# Substitutions in a nanobody against a Neptunitalea glutaredoxin domain

The starting design is a nanobody (VHH) modelled against a glutaredoxin domain-containing protein from Neptunitalea, meeting its helices and loops mainly through CDR1 and CDR2.

Target sequence: MVAQNLDHANEKIIVYGSSDCHYCIDTKAYLEDRNIAYVFFDIDINEKALKEMLGKLKNAGISLSSVAIPVIDKEGDIFMNDGDFEEFLEKLNQ

Starting design: QVQLQESGGGLVQAGGSLRLSCAKSGRFRLILSKGWFRQAPGKEREFVAAIYAIGGGTNYADSVKGRFTILRDKGMNTAYLQMNSLEPEDTAVYYCAASSSETLTLSTVDFWGQGTQVTVSS

Folding the sequences together gives this model.
Amino acid sequence: MVAQNLDHANEKIIVYGSSDCHYCIDTKAYLEDRNIAYVFFDIDINEKALKEMLGKLKNAGISLSSVAIPVIDKEGDIFMNDGDFEEFLEKLNQ
Amino acid sequence: QVQLQESGGGLVQAGGSLRLSCAKSGRFRLILSKGWFRQAPGKEREFVAAIYAIGGGTNYADSVKGRFTILRDKGMNTAYLQMNSLEPEDTAVYYCAASSSETLTLSTVDFWGQGTQVTVSS
């Protein structure tokens, strides 16, 4: 297992996505509107974050061909925007 | 959904150069490999070149190695194929291809472009 050393250890919610993705923009706005702390990594430009996200998805048994962004790590719970965006947002509050 | 759009094809004399581009648009999907395949009339579609999201690696078909260079702009949104020293045997429809796999083969491609014609006259 390759160690992944990104500066995010203190945040309970990690958002992996792209700055050009409207769902990622909406997710950040949702969290900010509710004063929920998070860290965002742009996997288009941050290779360490991309590798970290891929490792978490594989460990969670998620097929890479079905991956959609944003991908969330909420205290070890890995989930993503894979269909119903409102349902995805509700999980962020749980 | 992902849309791939090629541009830059055309007619060129042998020894000439062309630069193809492939822009990704639409809904984001994970792309770990991107590149080009080509298909000449009456032949099967064949691999040309690939570039990878992790490590910045590239791969080329033997027939184009040293003459073609694949590049990408920021992330995997746009890829370019610089085609130098073109030969008549390079005449084909060139298809942009993208995959969520770290390998780019006919079986791993998730998304295809519509193709752009490259014609190399002698």
């Amino acid at each position: 297992m390759v160690a992944q050393n990104l500066d995010h250890a203190n945040e309970k919610i990690i958002v992996y996505g792209s700055s050009d993705c409207h769902y990622c923009i909406d997710t950040k706005a949702y969290l900010e509107d509710r004063n929920i702390a998070y860290v965002f990594f742009d996997i288009d430009i941050n290779e360490k974050a991309l590798k970290e996200m891929l490792g978490k998805l594989k460990n969670a048994g998620i097929s890479l061909s079905s991956v959609a962004i944003p991908v969330i790590d909420k205290e070890g719970d890995i989930f993503m925007n894979d269909g119903d965006f409102e349902e995805f947002l509700e999980k962020l509050n749980q | 959904q992902v849309q791939l759009q090629e541009s830059g094809g055309g007619l060129v004399q042998a020894g000439g150069s062309l630069r193809l581009s492939c822009a990704k648009s639409g809904r984001f999907r994970l792309i770990l490999s991107k590149g080009w395949f080509r298909q000449a009339p009456g032949k099967e579609r064949e691999f040309v070149a690939a570039i990878y999201a992790i490590g910045g690696g590239t791969n080329y078909a033997d027939s184009v190695k040293g003459r073609f260079t694949i590049l990408r702009d920021k992330g995997m949104n746009t890829a370019y194929l610089q085609m130098n020293s073109l030969e008549p045997e390079d005449t084909a429809v060139y298809y942009c291809a993208a995959s969520s796999s770290e390998t780019l083969t006919l079986s791993t491609v998730d998304f295809w472009g519509q193709g752009t014609q490259v014609t190399v006259s002698s």

Numbering is sequential along each chain, not by an antibody scheme, and residues belong to the binder unless marked as the target's. In CDR1, Phe28 rests on target Ile69, Leu30 on target Leu54, Leu64 and Val67, and Leu32 on target Leu50 and Leu54. In CDR2, Ile54 lies against target Leu50 and Lys51, while the Gly55 backbone hydrogen-bonds to target Glu47. In CDR3, Ser100 touches target Ser65.

Structures and outcomes are computed, not measured, with each effect drawn from a comparison of predicted interfaces. Every design is built on and judged against the baseline, the best design so far.

## G55E+E102V

What happens when CDR2 gains a glutamate and CDR3 loses one?

Result: G55E+E102V is predicted to bind about as well as the baseline, which stays. Glu55 preserves the backbone hydrogen bond to target Glu47, and position 102 has no lasting contact before or after. New CDR1 contacts with target Cys21, Ser65 and Ile69 bring no net gain.

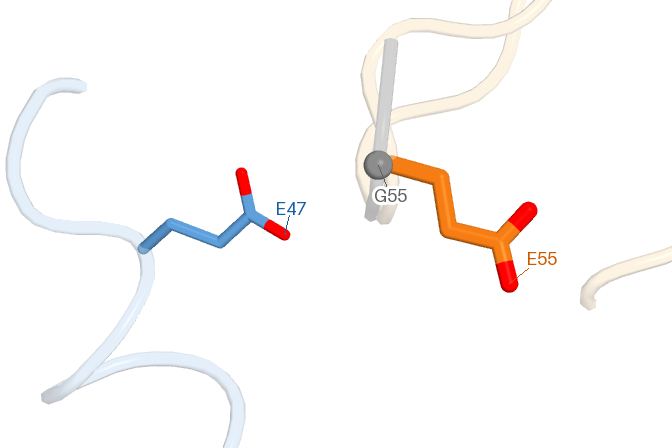
G55E beside target Glu47, with the old side chain in gray, the new one in orange and target residues in blue. The close-ups each come from a single predicted structure, whose polar contacts are dashed; some don't hold up in repeat predictions, and the text doesn't count them.

## L32W+G55E

How does Glu55 fare alongside a tryptophan in CDR1?

Result: L32W+G55E is a far poorer predicted binder and is dropped. The model cannot place it reliably. Since the previous design tolerates Glu55, tryptophan may be too bulky for Leu32's place against target Leu50 and Leu54, though it is not tested alone.

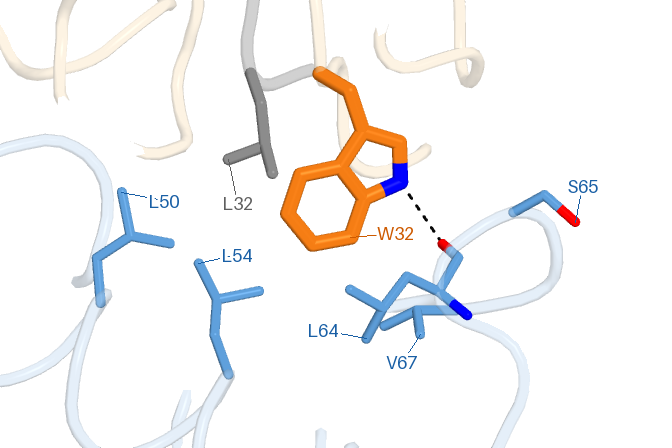
L32W with target Leu50, Leu54, Leu64, Ser65 and Val67.

## E102N

Does replacing the CDR3 glutamate with a neutral amide matter?

Result: E102N leaves predicted binding essentially unchanged and is not kept. Neither side chain engages the target consistently. Elsewhere, Phe28 gains contact with target Tyr23 and a backbone bond with target Ile69, Arg29 bonds to the backbone of target Ser65, and Leu30 loses target Leu64.

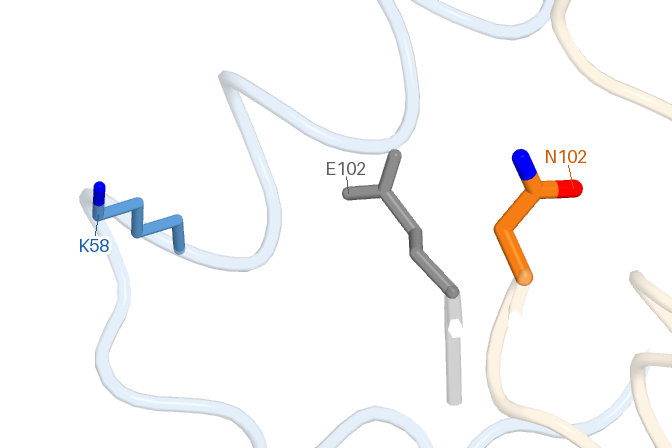
E102N with target Lys58.

## L30F+L32I

What if both CDR1 leucines change shape but stay hydrophobic?

Result: L30F+L32I is much less likely to bind, by the model, and the baseline stands. The leucines cover a patch around target Leu54, whereas this design finds no dependable placement. A ring at 30 or earlier branching at 32 could spoil the fit.

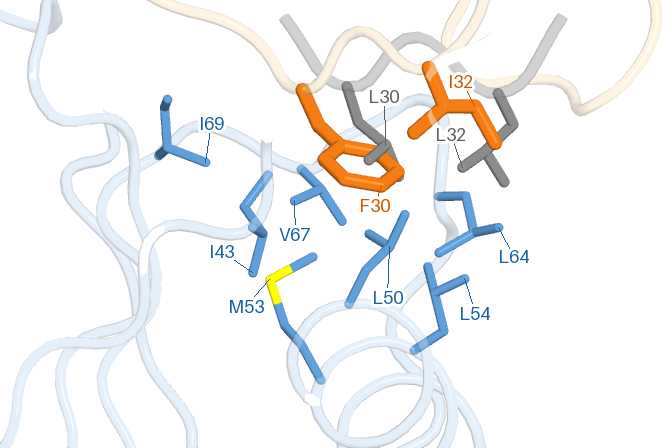
L30F+L32I with target Ile43, Leu50, Met53, Leu54, Leu64, Val67 and Ile69.

## Y52L

What does exchanging a CDR2 tyrosine for leucine do?

Result: Y52L is predicted to weaken binding, so Tyr52 stays. Neither residue holds a contact with the target, and framework Lys24 even gains a salt bridge to target Asp44. The contacts do not explain the decline.

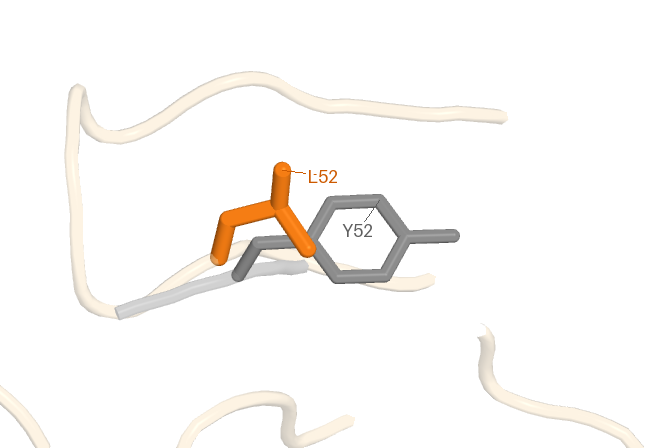
Y52L, with no target residue near enough to draw.

## G55Y

What follows when the CDR2 glycine at position 55 becomes aromatic?

Result: G55Y is predicted to bind far worse and is discarded. Gly55 offers its backbone to target Glu47, but with tyrosine the binding arrangement becomes uncertain. Given that glutamate is tolerated here in the first design, the ring seems a likelier problem than the loss of glycine itself.

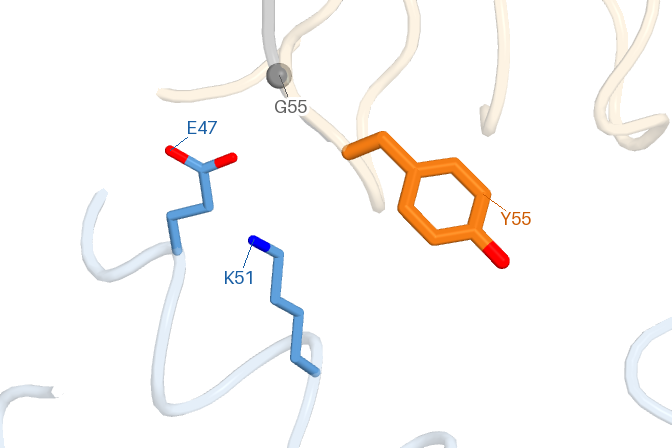
G55Y with target Glu47 and Lys51.

## R27N

How does a short, neutral side chain compare with arginine at CDR1 position 27?

Result: R27N is a better predicted binder and becomes the baseline. Arg27 only grazes target Asn81, Asp82 and Gly83, and Asn27 has no regular partner. Nearby, Phe28 gains contact with target Tyr23 and a backbone bond with target Ile69, while Arg29 bonds to the backbone of target Ser65. Asparagine may help the loop settle, but E102N shows the same gains without benefit, so they are an incomplete explanation.

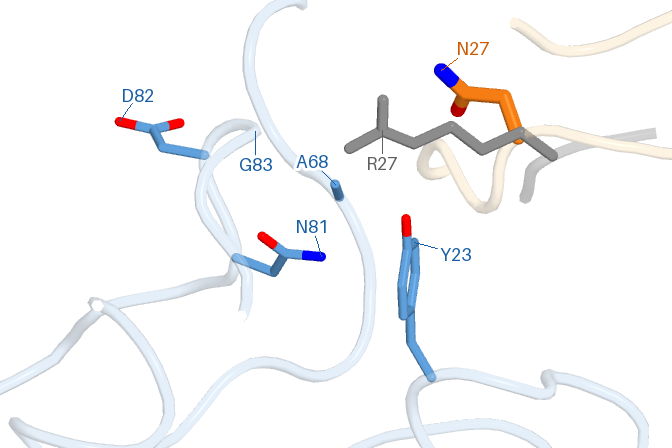
R27N with target Tyr23, Ala68, Asn81, Asp82 and Gly83.

## G55Y with Asn27 present

How does tyrosine at position 55 behave on this baseline?

Result: G55Y is again predicted to impair binding, and Gly55 is retained. The backbone hydrogen bond to target Glu47 gives way to a glancing contact, and Leu30 trades target Leu64 for target Met53. The ring may keep CDR2 from approaching closely enough to bond.

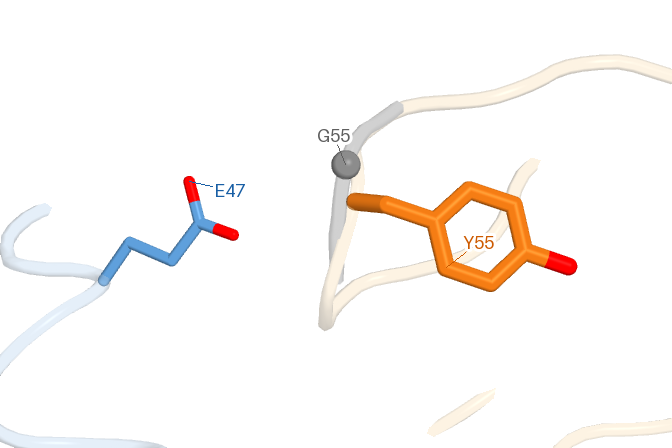
G55Y beside target Glu47.

## L30A

What comes of trimming Leu30 in CDR1 to alanine?

Result: L30A is predicted to strengthen binding and joins R27N in the baseline. Alanine gives up target Leu64 but keeps both the packing and the backbone bond with target Val67. Lys24 gains contact and a salt bridge with target Asp44, and the Gly26 backbone bonds to target Asp20, although Arg29 releases target Ser65. The smaller side chain plausibly lets CDR1 sit closer to these aspartates.

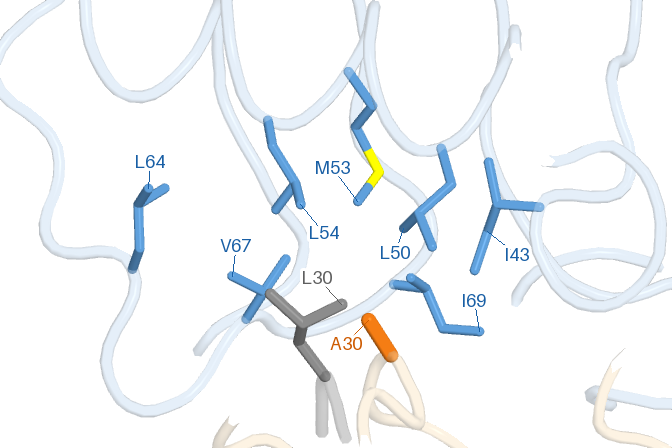
L30A with target Ile43, Leu50, Met53, Leu54, Leu64, Val67 and Ile69.

## F28N+R29L

What if CDR1 turns polar at position 28 and hydrophobic at 29?

Result: F28N+R29L is predicted to bind better, and both substitutions are carried forward. Asn28 loses the ring's contact with target Tyr23 but keeps the backbone bond with target Ile69. Arg29 bonds to target Ser66 and leans on target Val67; Leu29 instead meets target Ala68, a suitably nonpolar partner, while Ser100 takes up a bond to target Ser66. Neither substitution can be credited alone.

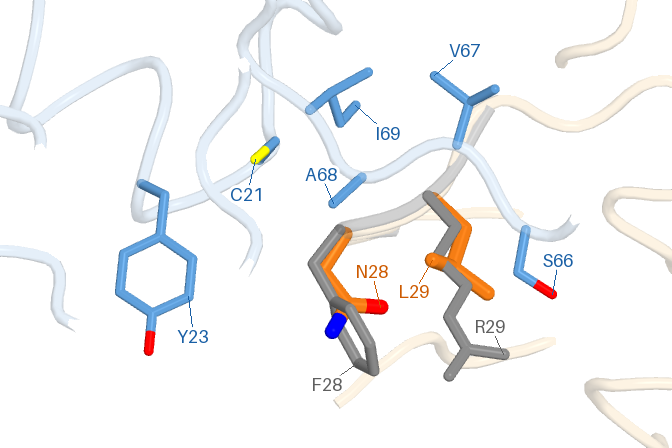
F28N+R29L with target Cys21, Tyr23, Ser66, Val67, Ala68 and Ile69.

## L29W

How does a larger hydrophobic side chain fare at position 29?

Result: L29W is predicted to weaken binding sharply, so Leu29 remains. Tryptophan extends the contact from target Ala68 to target Ser66 and Val67, while Lys24 reaches target Asp20 and Asn28 meets target Tyr23. However, the hydrogen bonds from Gly26 to target Asp20 and Ser100 to target Ser66 disappear. The bulk may displace neighbouring polar groups.

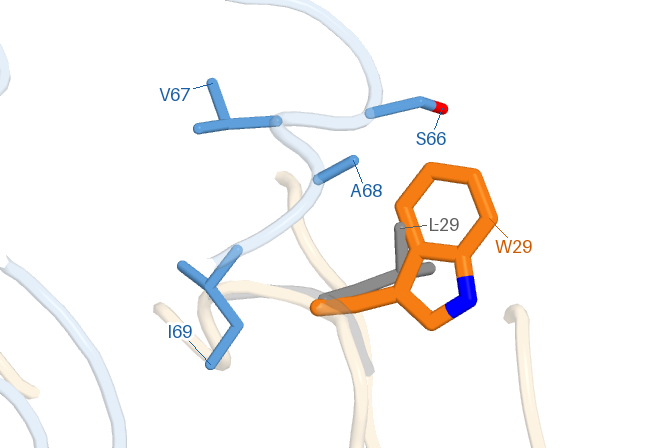
L29W with target Ser66, Val67, Ala68 and Ile69.

## S100A+D110Q

What happens when CDR3 sheds a hydroxyl and a negative charge?

Result: S100A+D110Q is about as likely to bind, by the model, and the baseline holds. Ala100 merely brushes target Leu64 and Ser66, but Gln110, unlike Asp110, hydrogen-bonds to that serine, perhaps standing in for Ser100. Lys24 loses its packing against target Asp44 and Asn27 a bond to target Ser18, without evident net cost.

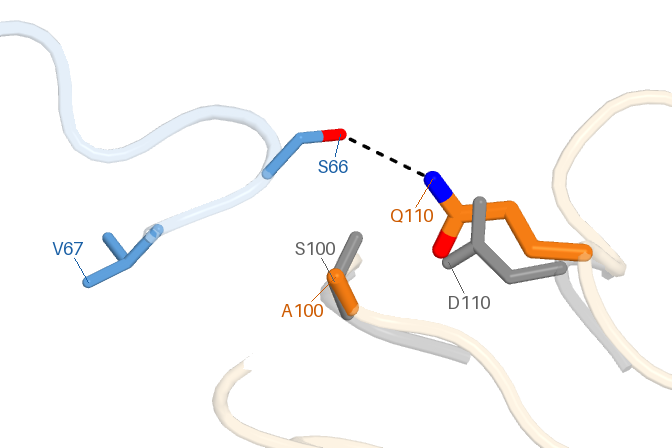
S100A+D110Q with target Ser66 and Val67.

## G26L+I31T

What is the effect of leucine at 26 and threonine at 31 in CDR1?

Result: G26L+I31T makes a much poorer predicted binder and is set aside. In the baseline, the Gly26 backbone bonds to target Asp20 and Ile31 skims target Asp44; here no convincing complex emerges. Either substitution could distort the loop.

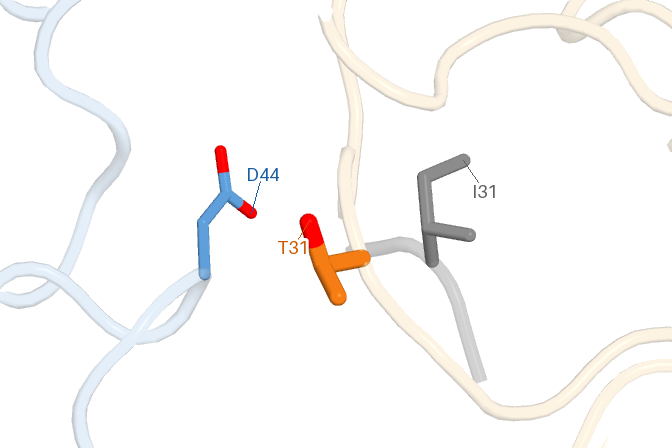
I31T with target Asp44.

## S100A

What does removing the Ser100 hydroxyl do on its own?

Result: S100A makes little difference to predicted binding and is not adopted. Alanine rests against target Ser66 instead of hydrogen-bonding to it. That bond therefore looks dispensable, even without Gln110.

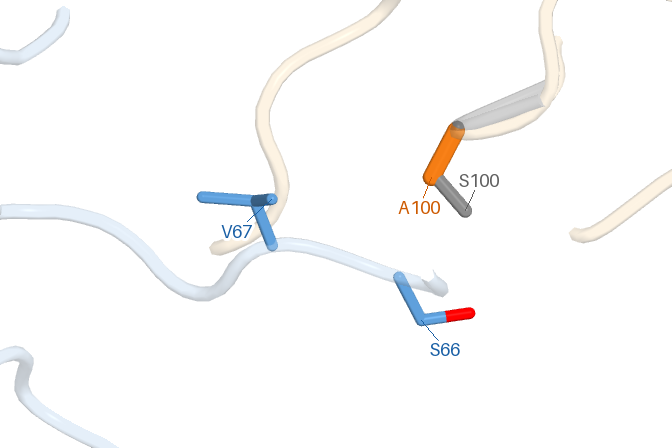
S100A with target Ser66 and Val67.

## N27R

What if arginine returns to position 27 in the altered CDR1?

Result: N27R is predicted to bind much worse, and Asn27 stays. In this baseline, asparagine hydrogen-bonds to target Ser18 and Asp44. Arginine still bonds to the serine and forms salt bridges with target Asp20 and Asp44, and Asn28 meets target Tyr23. Yet Gly26 loses its bond to target Asp20 and Lys24 its packing against target Asp44. Despite its complementary charge, the longer side chain may crowd its neighbours.

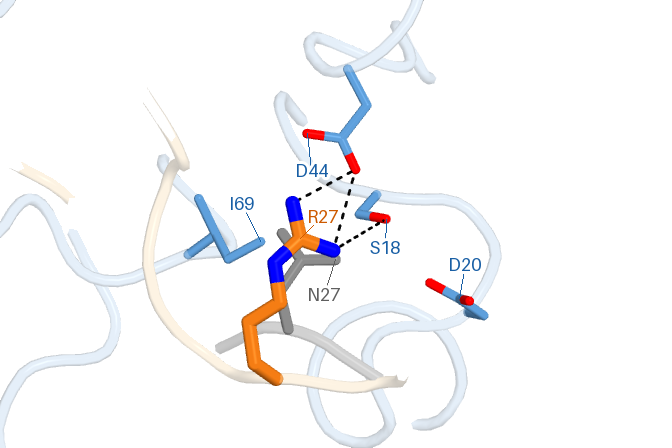
N27R with target Ser18, Asp20, Asp44 and Ile69.

## I31M

Does it matter if CDR1 position 31 becomes unbranched?

Result: I31M is far less likely to bind, by the model, and is rejected. Ile31 makes only faint contact with target Asp44, yet methionine leaves the nanobody without a reliable placement. Target contacts do not explain this; isoleucine may support the loop's shape.

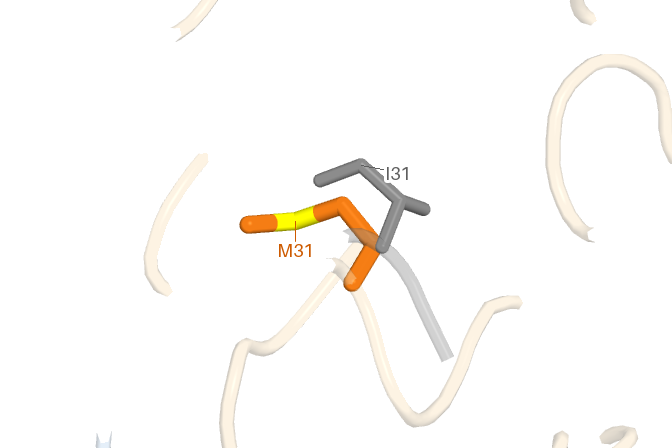
I31M, with no target residue close enough to show.

## G26K+L29F

How do a lysine near target Asp20 and a ring at position 29 fare together?

Result: G26K+L29F is predicted to impair binding severely, leaving the baseline unchanged. Lys26 only grazes target Asp20, losing glycine's backbone bond, and Asn27 releases target Ser18. Phe29 adds target Ser66 to its contact with target Ala68, Asn28 meets target Tyr23, and Ser100 bonds to the backbone of target Ser66. As with L29W, extra packing apparently fails to offset lost polar contacts, though either substitution could be responsible.

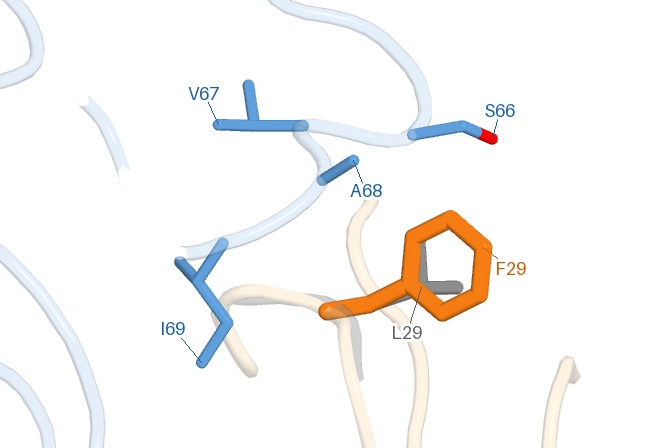
L29F with target Ser66, Val67, Ala68 and Ile69.

## L29G

What if position 29 has no side chain?

Result: L29G is a far poorer predicted binder and is not kept. The model finds no trustworthy arrangement. Glycine removes the side chain that meets target Ala68 and probably loosens a stretch whose backbone pairs with the target on either side.

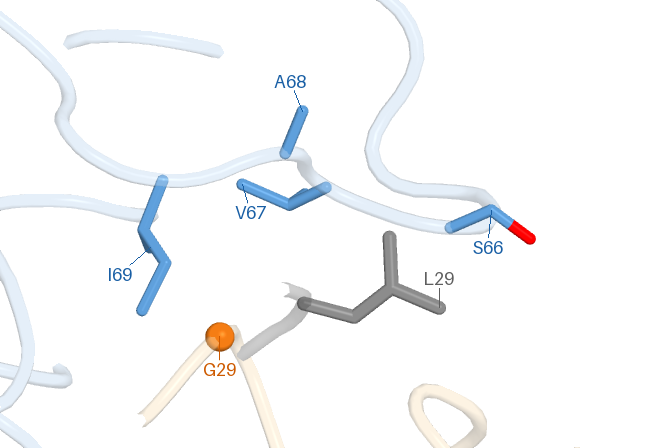
L29G laid onto the baseline's pose, with target Ser66, Val67, Ala68 and Ile69.

## S100L

How does leucine compare with serine at CDR3 position 100?

Result: S100L is predicted to weaken binding greatly, so Ser100 remains. Serine bonds to target Ser66, whereas the leucine design cannot be positioned with confidence. Because alanine is tolerated, bulk is a likelier cause than the missing hydroxyl.

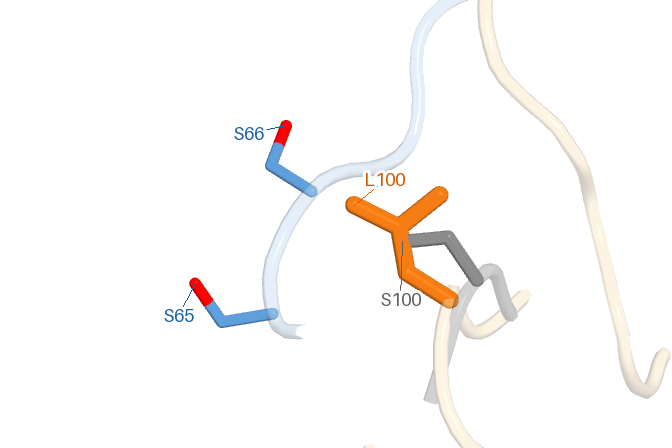
S100L with target Ser65 and Ser66.

## R27N+F28N+R29L+A30 together

The best design overall carries R27N+F28N+R29L+L30A. It is a far better predicted binder than the start, with a confidently modelled interface.

Final design: QVQLQESGGGLVQAGGSLRLSCAKSGNNLAILSKGWFRQAPGKEREFVAAIYAIGGGTNYADSVKGRFTILRDKGMNTAYLQMNSLEPEDTAVYYCAASSSETLTLSTVDFWGQGTQVTVSS

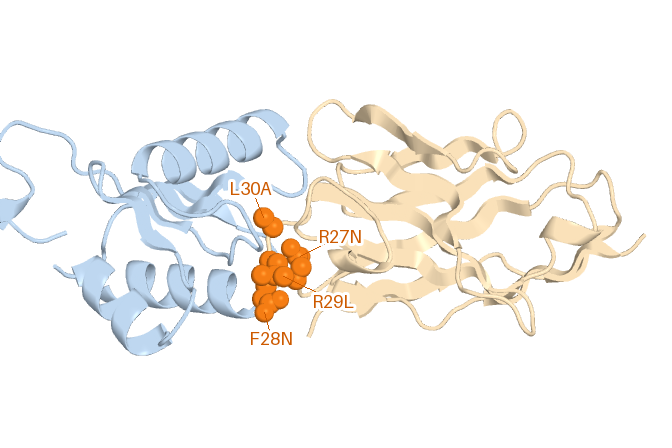
The whole final complex, with the target in pale blue, the binder in pale orange and side chains that differ from the start as orange spheres.

The predictions favor a CDR1 that pairs backbone to backbone with the target, Asn28 with target Ile69 and Ala30 with target Val67. Position 30 does better with alanine than leucine, and position 29 suits a medium hydrophobic side chain against target Ala68. The target's acidic loops are met by a positive Lys24 at target Asp44, the Gly26 backbone at target Asp20, and a short, polar Asn27 at target Ser18 and Asp44.

On the helical side, aliphatic Leu32 and Ile54 cover target Leu50, and Ile54 also meets target Lys51. Target Glu47 takes a backbone bond from Gly55 and a salt bridge from framework Arg72, while framework Met76 pairs its backbone with that of target Asp44. Position 100, beside target Ser66, is best kept small, as serine or alanine.

The predictions also favor keeping Ile31 and Tyr52, despite their scant contact with the target. They disfavor arginine at 27, tryptophan or glycine at 29, tyrosine at 55 and leucine at 100. Replacing Gly26 or Leu32 also looks risky, although that evidence comes only from paired substitutions. Overall, the model prefers side chains that leave room for close backbone hydrogen bonding over larger ones that simply add contact.